Designing a minibinder for a nuclear transport factor 2 family protein

The target is a nuclear transport factor 2 family protein from Gammaproteobacteria. The site of interest combines helical residues, a short piece of strand and neighbouring loops, with leucines set among charged side chains. All structures and binding effects described here are inferred by computation, and none has been measured.

Target sequence: MKSFTCYSLVSTFLFVFMGYSASTFSSQNYPDSDVSTIEEIIDAYYEVISGPQGFKYDAEKDGFLHAPNAIITRFSEAGEFQRHTLSDEQLSLLEPYLEGFYEVEINRVIEEYGDIAHVWSTFEMRKSPDSDAFMRGINSISLYYKEDRWWIASWSTQNETDKEIPEKYLLNNNQ

Starting binder, 65 residues: MTLLEILQEGKAEGMTIEEFEEFAEEHIEEIFEESPDEDDDDDDREEYMDYALSFIVQFYEQETQ

Folding the sequences together gives this model.
Amino acid sequence: MKSFTCYSLVSTFLFVFMGYSASTFSSQNYPDSDVSTIEEIIDAYYEVISGPQGFKYDAEKDGFLHAPNAIITRFSEAGEFQRHTLSDEQLSLLEPYLEGFYEVEINRVIEEYGDIAHVWSTFEMRKSPDSDAFMRGINSISLYYKEDRWWIASWSTQNETDKEIPEKYLLNNNQ
Amino acid sequence: MTLLEILQEGKAEGMTIEEFEEFAEEHIEEIFEESPDEDDDDDDREEYMDYALSFIVQFYEQETQ
């Protein structure tokens, strides 16, 4: 069988060739406007992870929004604490996209001090834009400003339990 | 078995890329298995499964090279 040799050579050649092409990857991949403000980077996150049935999620753009070595924590349906790198979290996102998955923000509370910020972001999960939400919760998001942009440093996610989300995180009122 | 568990198992067993691809392909079918709907395009479902397989194999290669 001769195809195995072709794979090896093509793979090596493509890596080298793509390496040259990728020399401009960081400057051309995504608009600076997506990360220029806290509001814009959070909006970009929800947009990048949401999609219809069969959605081919843009993991590279999601990675662009996050700091290097970003950490994601959450609790499983069984209540088990989980700590993932962004890469591990991206693998988990592929599973619901077969049917469609939208995470839609319904409220945010931003606290900013100098070059750091925190956002309490209340979300709903839906299988389509028209369906009822099957879950909601809060993302606790830590961010920093560096190199003329915002970066998402970490998420901690809590789906709503038998204790309801406090009213202050369900009202779009930052008085 | 989740996609993350598939990745972790391949690394724990020290699979070659070829061994991992075969292993992952089998388990991806189990993850995305569900009763076909007449409105579901079997080609679209297979395309998504091929996409998911390519995604996890690329991760395995990057993490074990």

In the starting model, the binder gathers Leu3 and Leu7 from helix 1 and Tyr51, Phe55, Ile56 and Phe59 from helix 3 around the target's Leu91 and Leu94. Helix 2 meets target Glu95 and Leu98, while the early part of helix 3 faces the target loop bearing Lys56. Each candidate is made from and compared with the baseline, meaning the best design so far.

1. Asparagine in place of Tyr48, in binder helix 3, is predicted to impair binding. The tyrosine rests against target Gly54, Tyr97 and Leu98 and hydrogen-bonds to the backbone of Leu94. The candidate has no reliably modelled pose, so its contacts are unknown, but a short, neutral amide probably cannot span the same gap. The baseline stays.

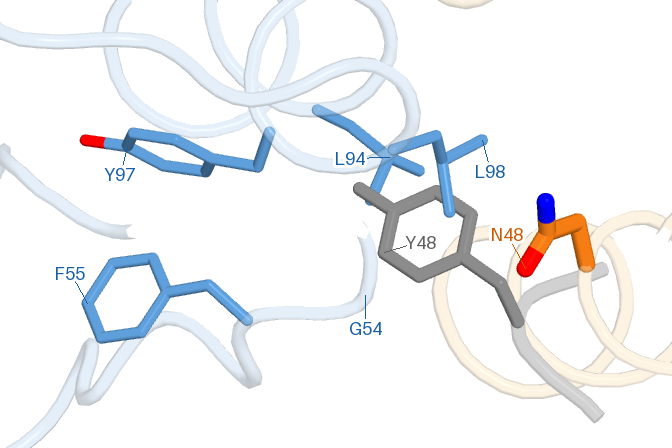
Asparagine (orange) in place of binder Tyr48 (gray), with target Gly54, Phe55, Leu94, Tyr97 and Leu98 in blue. Throughout, dashed lines are the polar contacts of just the one model drawn; the text counts only contacts that most of the models share.

2. With asparagine in place of Glu47 and lysine in place of Tyr48, both in helix 3, the candidate is expected to be a weaker binder and is set aside. Its placement is uncertain. In the baseline, Glu47 forms a salt bridge with target Lys56. Removing that acid, losing the tyrosine ring and bringing a positive charge near Lys56 could each contribute.

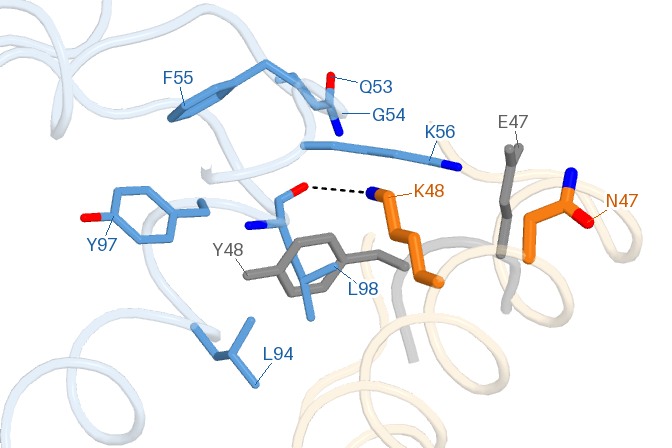
Asparagine in place of Glu47 and lysine in place of Tyr48, with target residues including Lys56, Leu94 and Tyr97.

3. Asparagine in place of Glu34 leaves predicted binding about the same. Neither side chain at this binder loop position keeps a contact with the target, which may be why the charge matters little. The baseline retains glutamate.

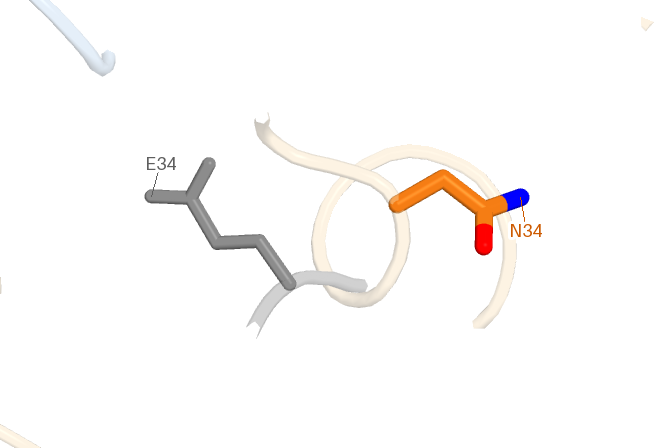
Asparagine in place of Glu34, with the old binder overlaid on the new pose and no target residue near enough to draw.

4. Histidine in place of Phe32, in helix 2, is predicted to impair binding. Phenylalanine lies against target Glu95 and Leu98, whereas the candidate cannot be positioned with confidence. Histidine is also aromatic but smaller and more polar, suggesting that a ring alone is insufficient here. Phe32 stays.

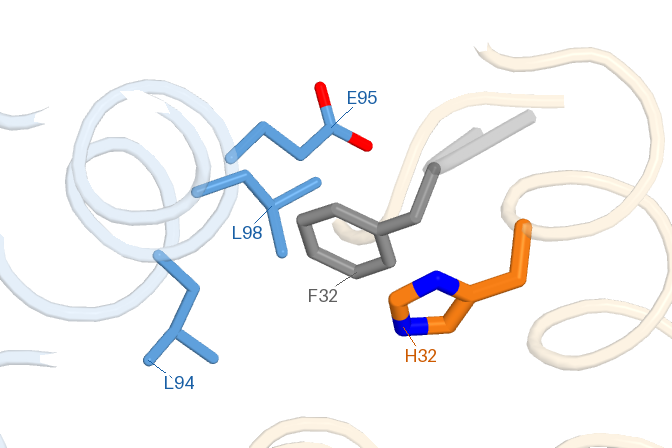
Histidine in place of Phe32, shown with target Leu94, Glu95 and Leu98.

5. Asparagine in place of Ile31 in helix 2, together with asparagine in place of Asp40 in a loop, is expected to give a weaker binder. In the baseline, Ile31 touches target Glu95 and Asp40 has no lasting target partner. No dependable pose emerges for the candidate. Loss of the isoleucine's nonpolar surface is a plausible cause, but the substitutions are not tested apart, and neither is kept.

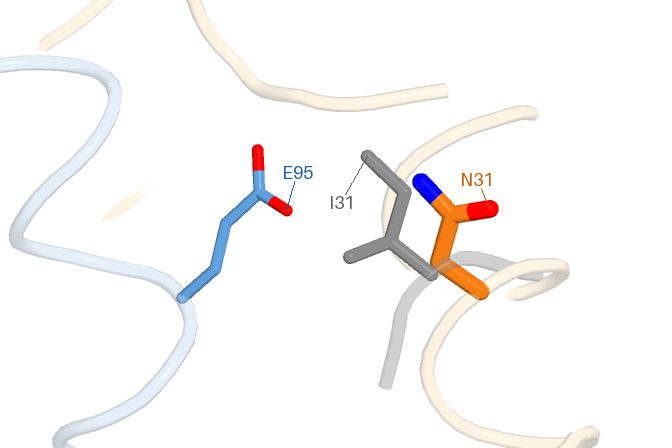
Asparagine in place of Ile31 beside target Glu95, with the candidate overlaid on the earlier pose.

6. Threonine in place of Phe32 is predicted to impair binding, and the baseline stands. The complex is too uncertain to read new contacts from. A small, branched, polar side chain probably cannot cover the surface that the phenyl ring meets on target Glu95 and Leu98.

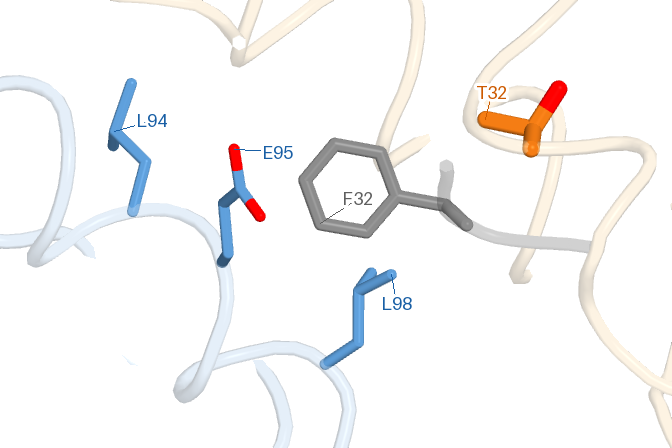
Threonine in place of Phe32, shown with target Leu94, Glu95 and Leu98.

7. A candidate with leucine in place of Phe32 and serine in place of Ala52 is expected to be a weaker binder. It lacks a trustworthy pose and is dropped. Leucine keeps position 32 nonpolar but gives up the ring, while serine adds a hydroxyl in helix 3 where alanine only grazes target Leu94. Either could be responsible.

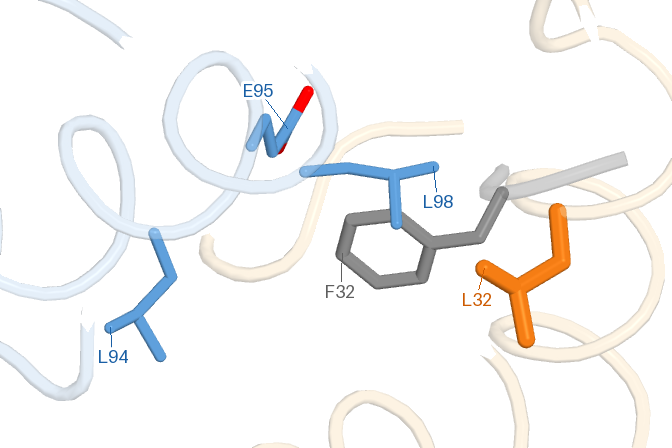
Leucine in place of Phe32 near target Leu94, Glu95 and Leu98, with the candidate overlaid on the earlier pose.

8. Isoleucine in place of Leu4, in helix 1, makes no appreciable difference to predicted binding. Both isomers sit against target His84 and Asp88, so this spot seems to accept either branching pattern. The baseline keeps leucine.

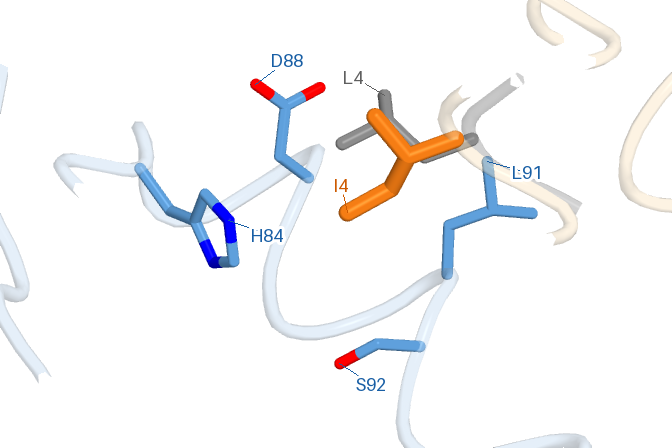
Isoleucine in place of Leu4, with target His84, Asp88, Leu91 and Ser92.

9. Asparagine in place of Gln58, in helix 3, is predicted to improve binding greatly. Neither amide holds a contact with the target, but the binder shifts. Its Phe32 trades target Leu98 for Pro96, its Pro36 reaches target Gln53 and Leu98, and its Tyr48 leaves target Gly54 and Tyr97. The gain may come from this new seating, though the contacts do not explain why a shorter side chain produces it. This candidate becomes the baseline.

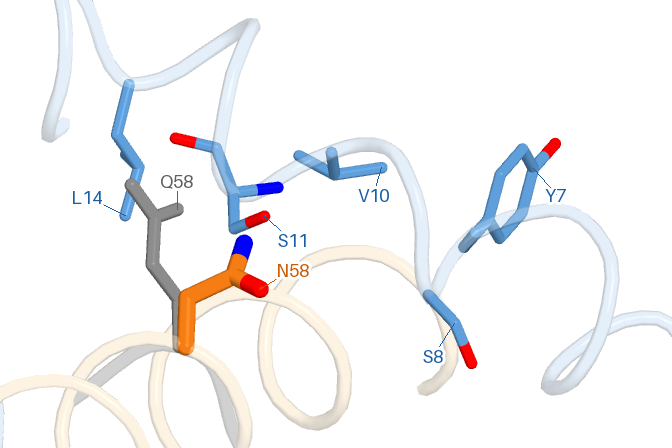
Asparagine in place of Gln58, with target Tyr7, Ser8, Val10, Ser11 and Leu14 and the old binder overlaid on the new pose.

10. With lysine in place of Glu25 in helix 2 and leucine in place of Ile56 in helix 3, the candidate is expected to be a much stronger binder. Position 25 has no regular target contact before or after, and position 56 stays against target Leu91. As the pose moves, binder Pro36 meets target Tyr97, binder Asp40 forms a salt bridge with target Lys56, and binder Tyr51 hydrogen-bonds to target Asp58. These additions may explain the gain, which cannot be assigned to either substitution alone. Both are carried forward.

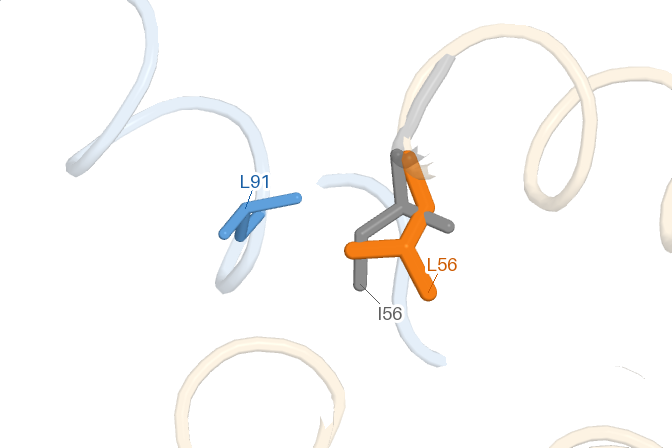
Leucine in place of Ile56 beside target Leu91, with the old binder overlaid on the new pose.

11. Glutamate in place of Asp43 and leucine in place of Phe59, both in helix 3, are together predicted to improve binding. Neither acid at position 43 engages the target steadily. Leu59 retains the ring's contacts with target Ser87 and Leu91 but no longer touches Asp88. Less nonpolar bulk beside that carboxylate might help, as might glutamate's greater tendency to form helices. The pair enters the baseline.

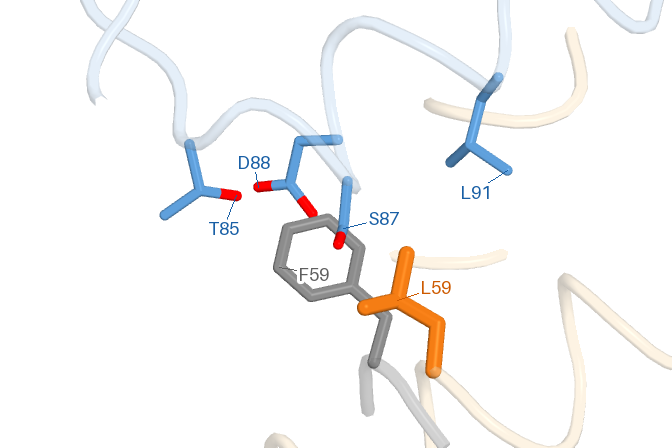
Leucine in place of Phe59, with target Thr85, Ser87, Asp88 and Leu91.

12. Aspartate in place of Tyr48 is expected to bind about as well as the baseline. By now the tyrosine lies against target Lys56 and Leu94 and hydrogen-bonds to the backbones of Tyr57 and Leu94. Aspartate touches only Lys56, forming a salt bridge, while binder Asp40 loses its own bridge to that lysine and binder Tyr51 loses its hold on target Ala59. The new charge pair may offset these losses. Asparagine and lysine could not offer it, although they were also tried in a different pose. Tyr48 remains.

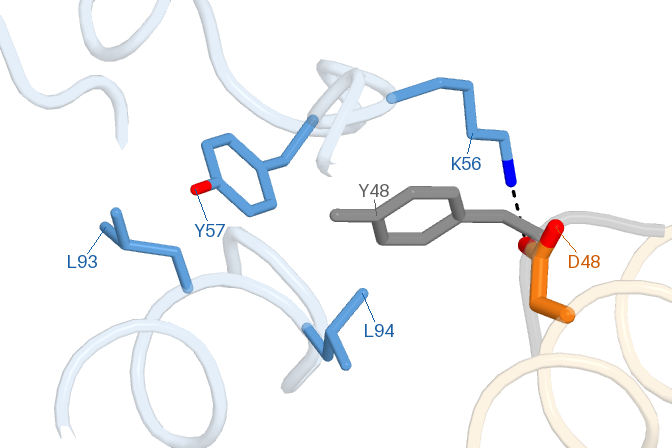
Aspartate in place of Tyr48, with target Lys56, Tyr57, Leu93 and Leu94.

13. Phenylalanine in place of Ala52 is predicted to impair binding severely. Alanine fits against target Leu94; the ring extends to Glu95 and Leu98 as well, and the binder moves. Some starting contacts return, including the salt bridge from binder Glu47 to target Lys56. However, binder Phe32 loses target Pro96, Asp40 loses its salt bridge, and Tyr48 loses its hydrogen bond to target Tyr57. The bulk appears to lever the binder out of a better arrangement, and alanine is retained.

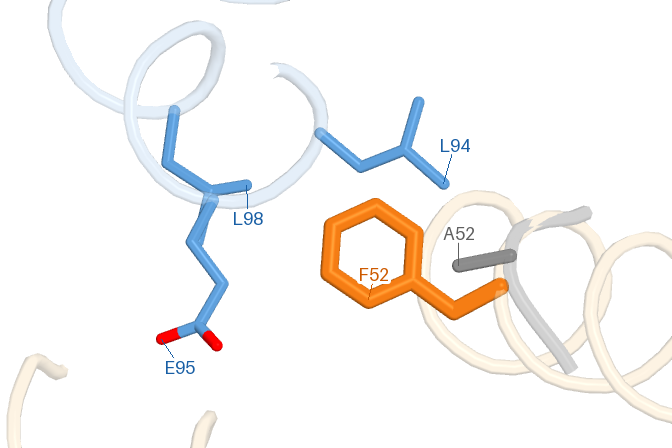
Phenylalanine in place of Ala52 near target Leu94, Glu95 and Leu98, with the old binder overlaid on the new pose.

14. With proline in place of Asp37, predicted binding is essentially unchanged. The aspartate merely brushes target Gly54, and proline makes no persistent contact. Stiffening the binder loop here seems to offer little, and the substitution is not adopted.

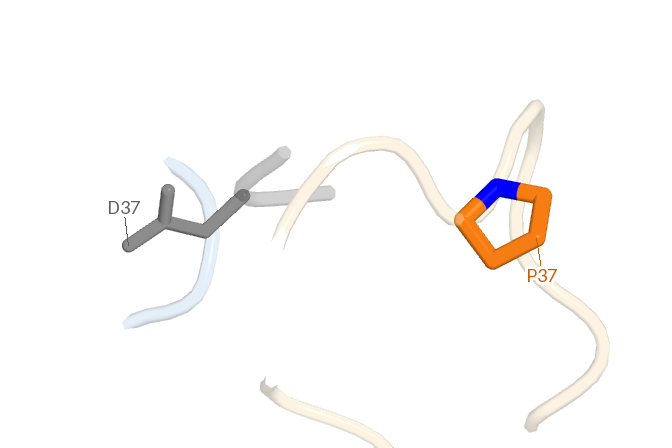
Proline in place of Asp37, with the old binder overlaid on the new pose and no target residue near enough to draw.

15. Tryptophan in place of Arg45, in helix 3, is expected to make a stronger binder. Arginine has no stable target partner, whereas tryptophan settles against target Lys56 and Pro96. The pose adjusts, moving binder Ile31 from target Glu95 to Pro96 and bringing binder Pro36 against target Gln53. A broad indole suits both a proline ring and the hydrocarbon stem of lysine, and removing a positive charge near Lys56 may also help. This is the new baseline.

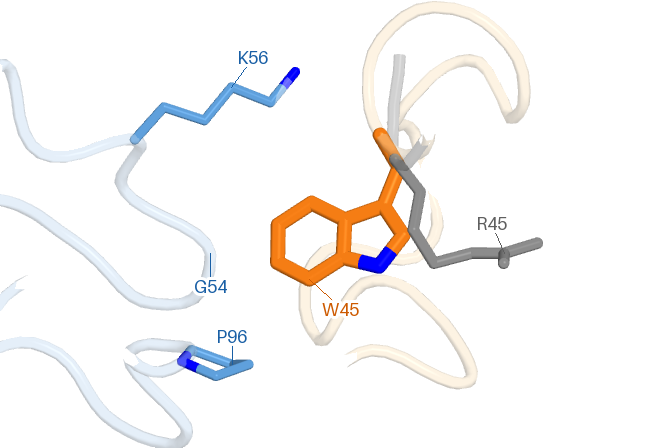
Tryptophan in place of Arg45 near target Gly54, Lys56 and Pro96, with the old binder overlaid on the new pose.

16. Aspartate in place of Glu46 and glutamine in place of Ala52, both in helix 3, yield what is expected to be a far weaker binder. Neither acid at position 46 holds on to the target. Glutamine exchanges alanine's packing against target Leu94 for a hydrogen bond to its backbone, the pose shifts, and binder Pro36 loses target Tyr97. Crowding at position 52 would agree with candidate 13, though aspartate could also destabilize the helix. Neither substitution is kept.

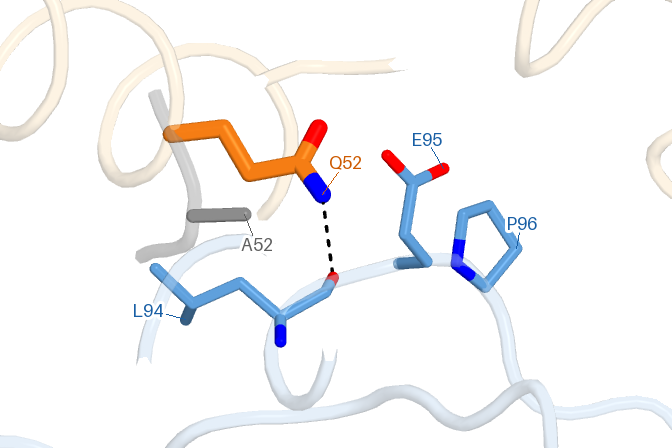
Glutamine in place of Ala52, with target Leu94, Glu95 and Pro96.

17. Glutamine in place of Glu47 has little effect on predicted binding. The pose moves, but neither residue keeps a target contact. The salt bridge that Glu47 makes in the starting design is already absent, with binder Asp40 now pairing with target Lys56, so this charge is probably dispensable. The baseline is unchanged.

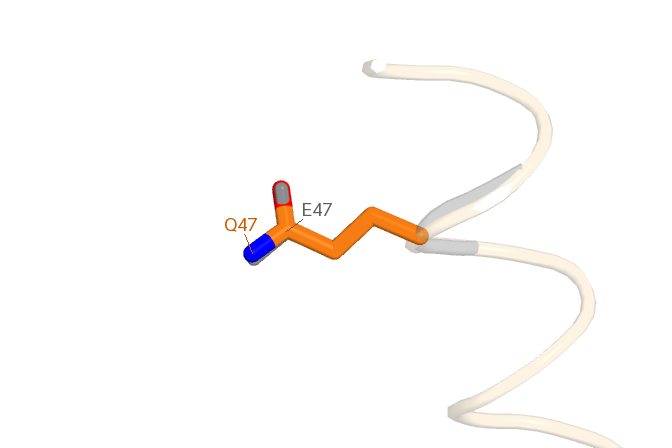
Glutamine in place of Glu47, with the old binder overlaid on the new pose and no target residue near enough to draw.

The best design overall is candidate 15, which differs from the start by carrying Lys25, Glu43, Trp45, Leu56, Asn58 and Leu59. Its interface is modelled with confidence, and it is expected to be a much stronger binder than the starting design.

Final sequence: MTLLEILQEGKAEGMTIEEFEEFAKEHIEEIFEESPDEDDDDEDWEEYMDYALSFLVNLYEQETQ

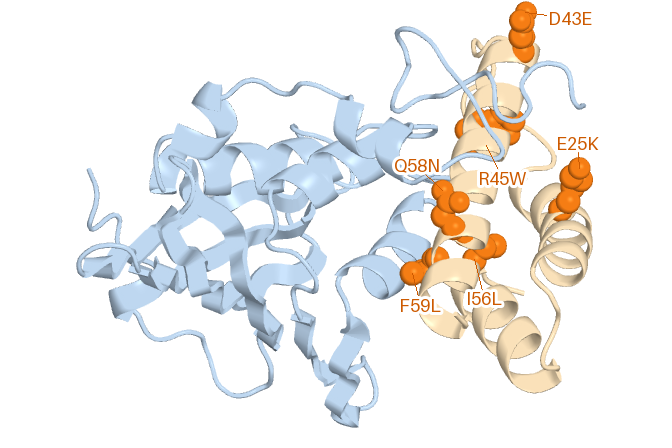
The whole final complex, with the target pale blue, the binder pale orange and the side chains that differ from the start as orange spheres.

For this target, the predictions favor a nonpolar cover over Leu91 and Leu94, supplied by binder Leu3, Leu4, Leu7, Ala52, Phe55, Leu56 and Leu59. They also favor surrounding target Pro96 with binder Ile31, Phe32, Pro36 and Trp45, with large aromatic side chains at positions 32 and 45. Polar contacts complete the modelled interface: an acid at binder position 40 pairs with target Lys56, binder Tyr48 and Tyr51 hydrogen-bond to the target backbone, and Tyr51 also bonds to target Asp58. Asparagine is preferred to glutamine at binder position 58, apparently through an indirect effect on the pose.

The predictions argue against bulk at binder position 52 and against smaller, polar replacements for Phe32. They also discourage giving up binder Tyr48 without a compensating interaction, such as a salt bridge to target Lys56. In short, they favor broad rings beside the target's Pro96, aliphatic side chains around its Leu91, and a small residue where helix 3 comes close to its Leu94.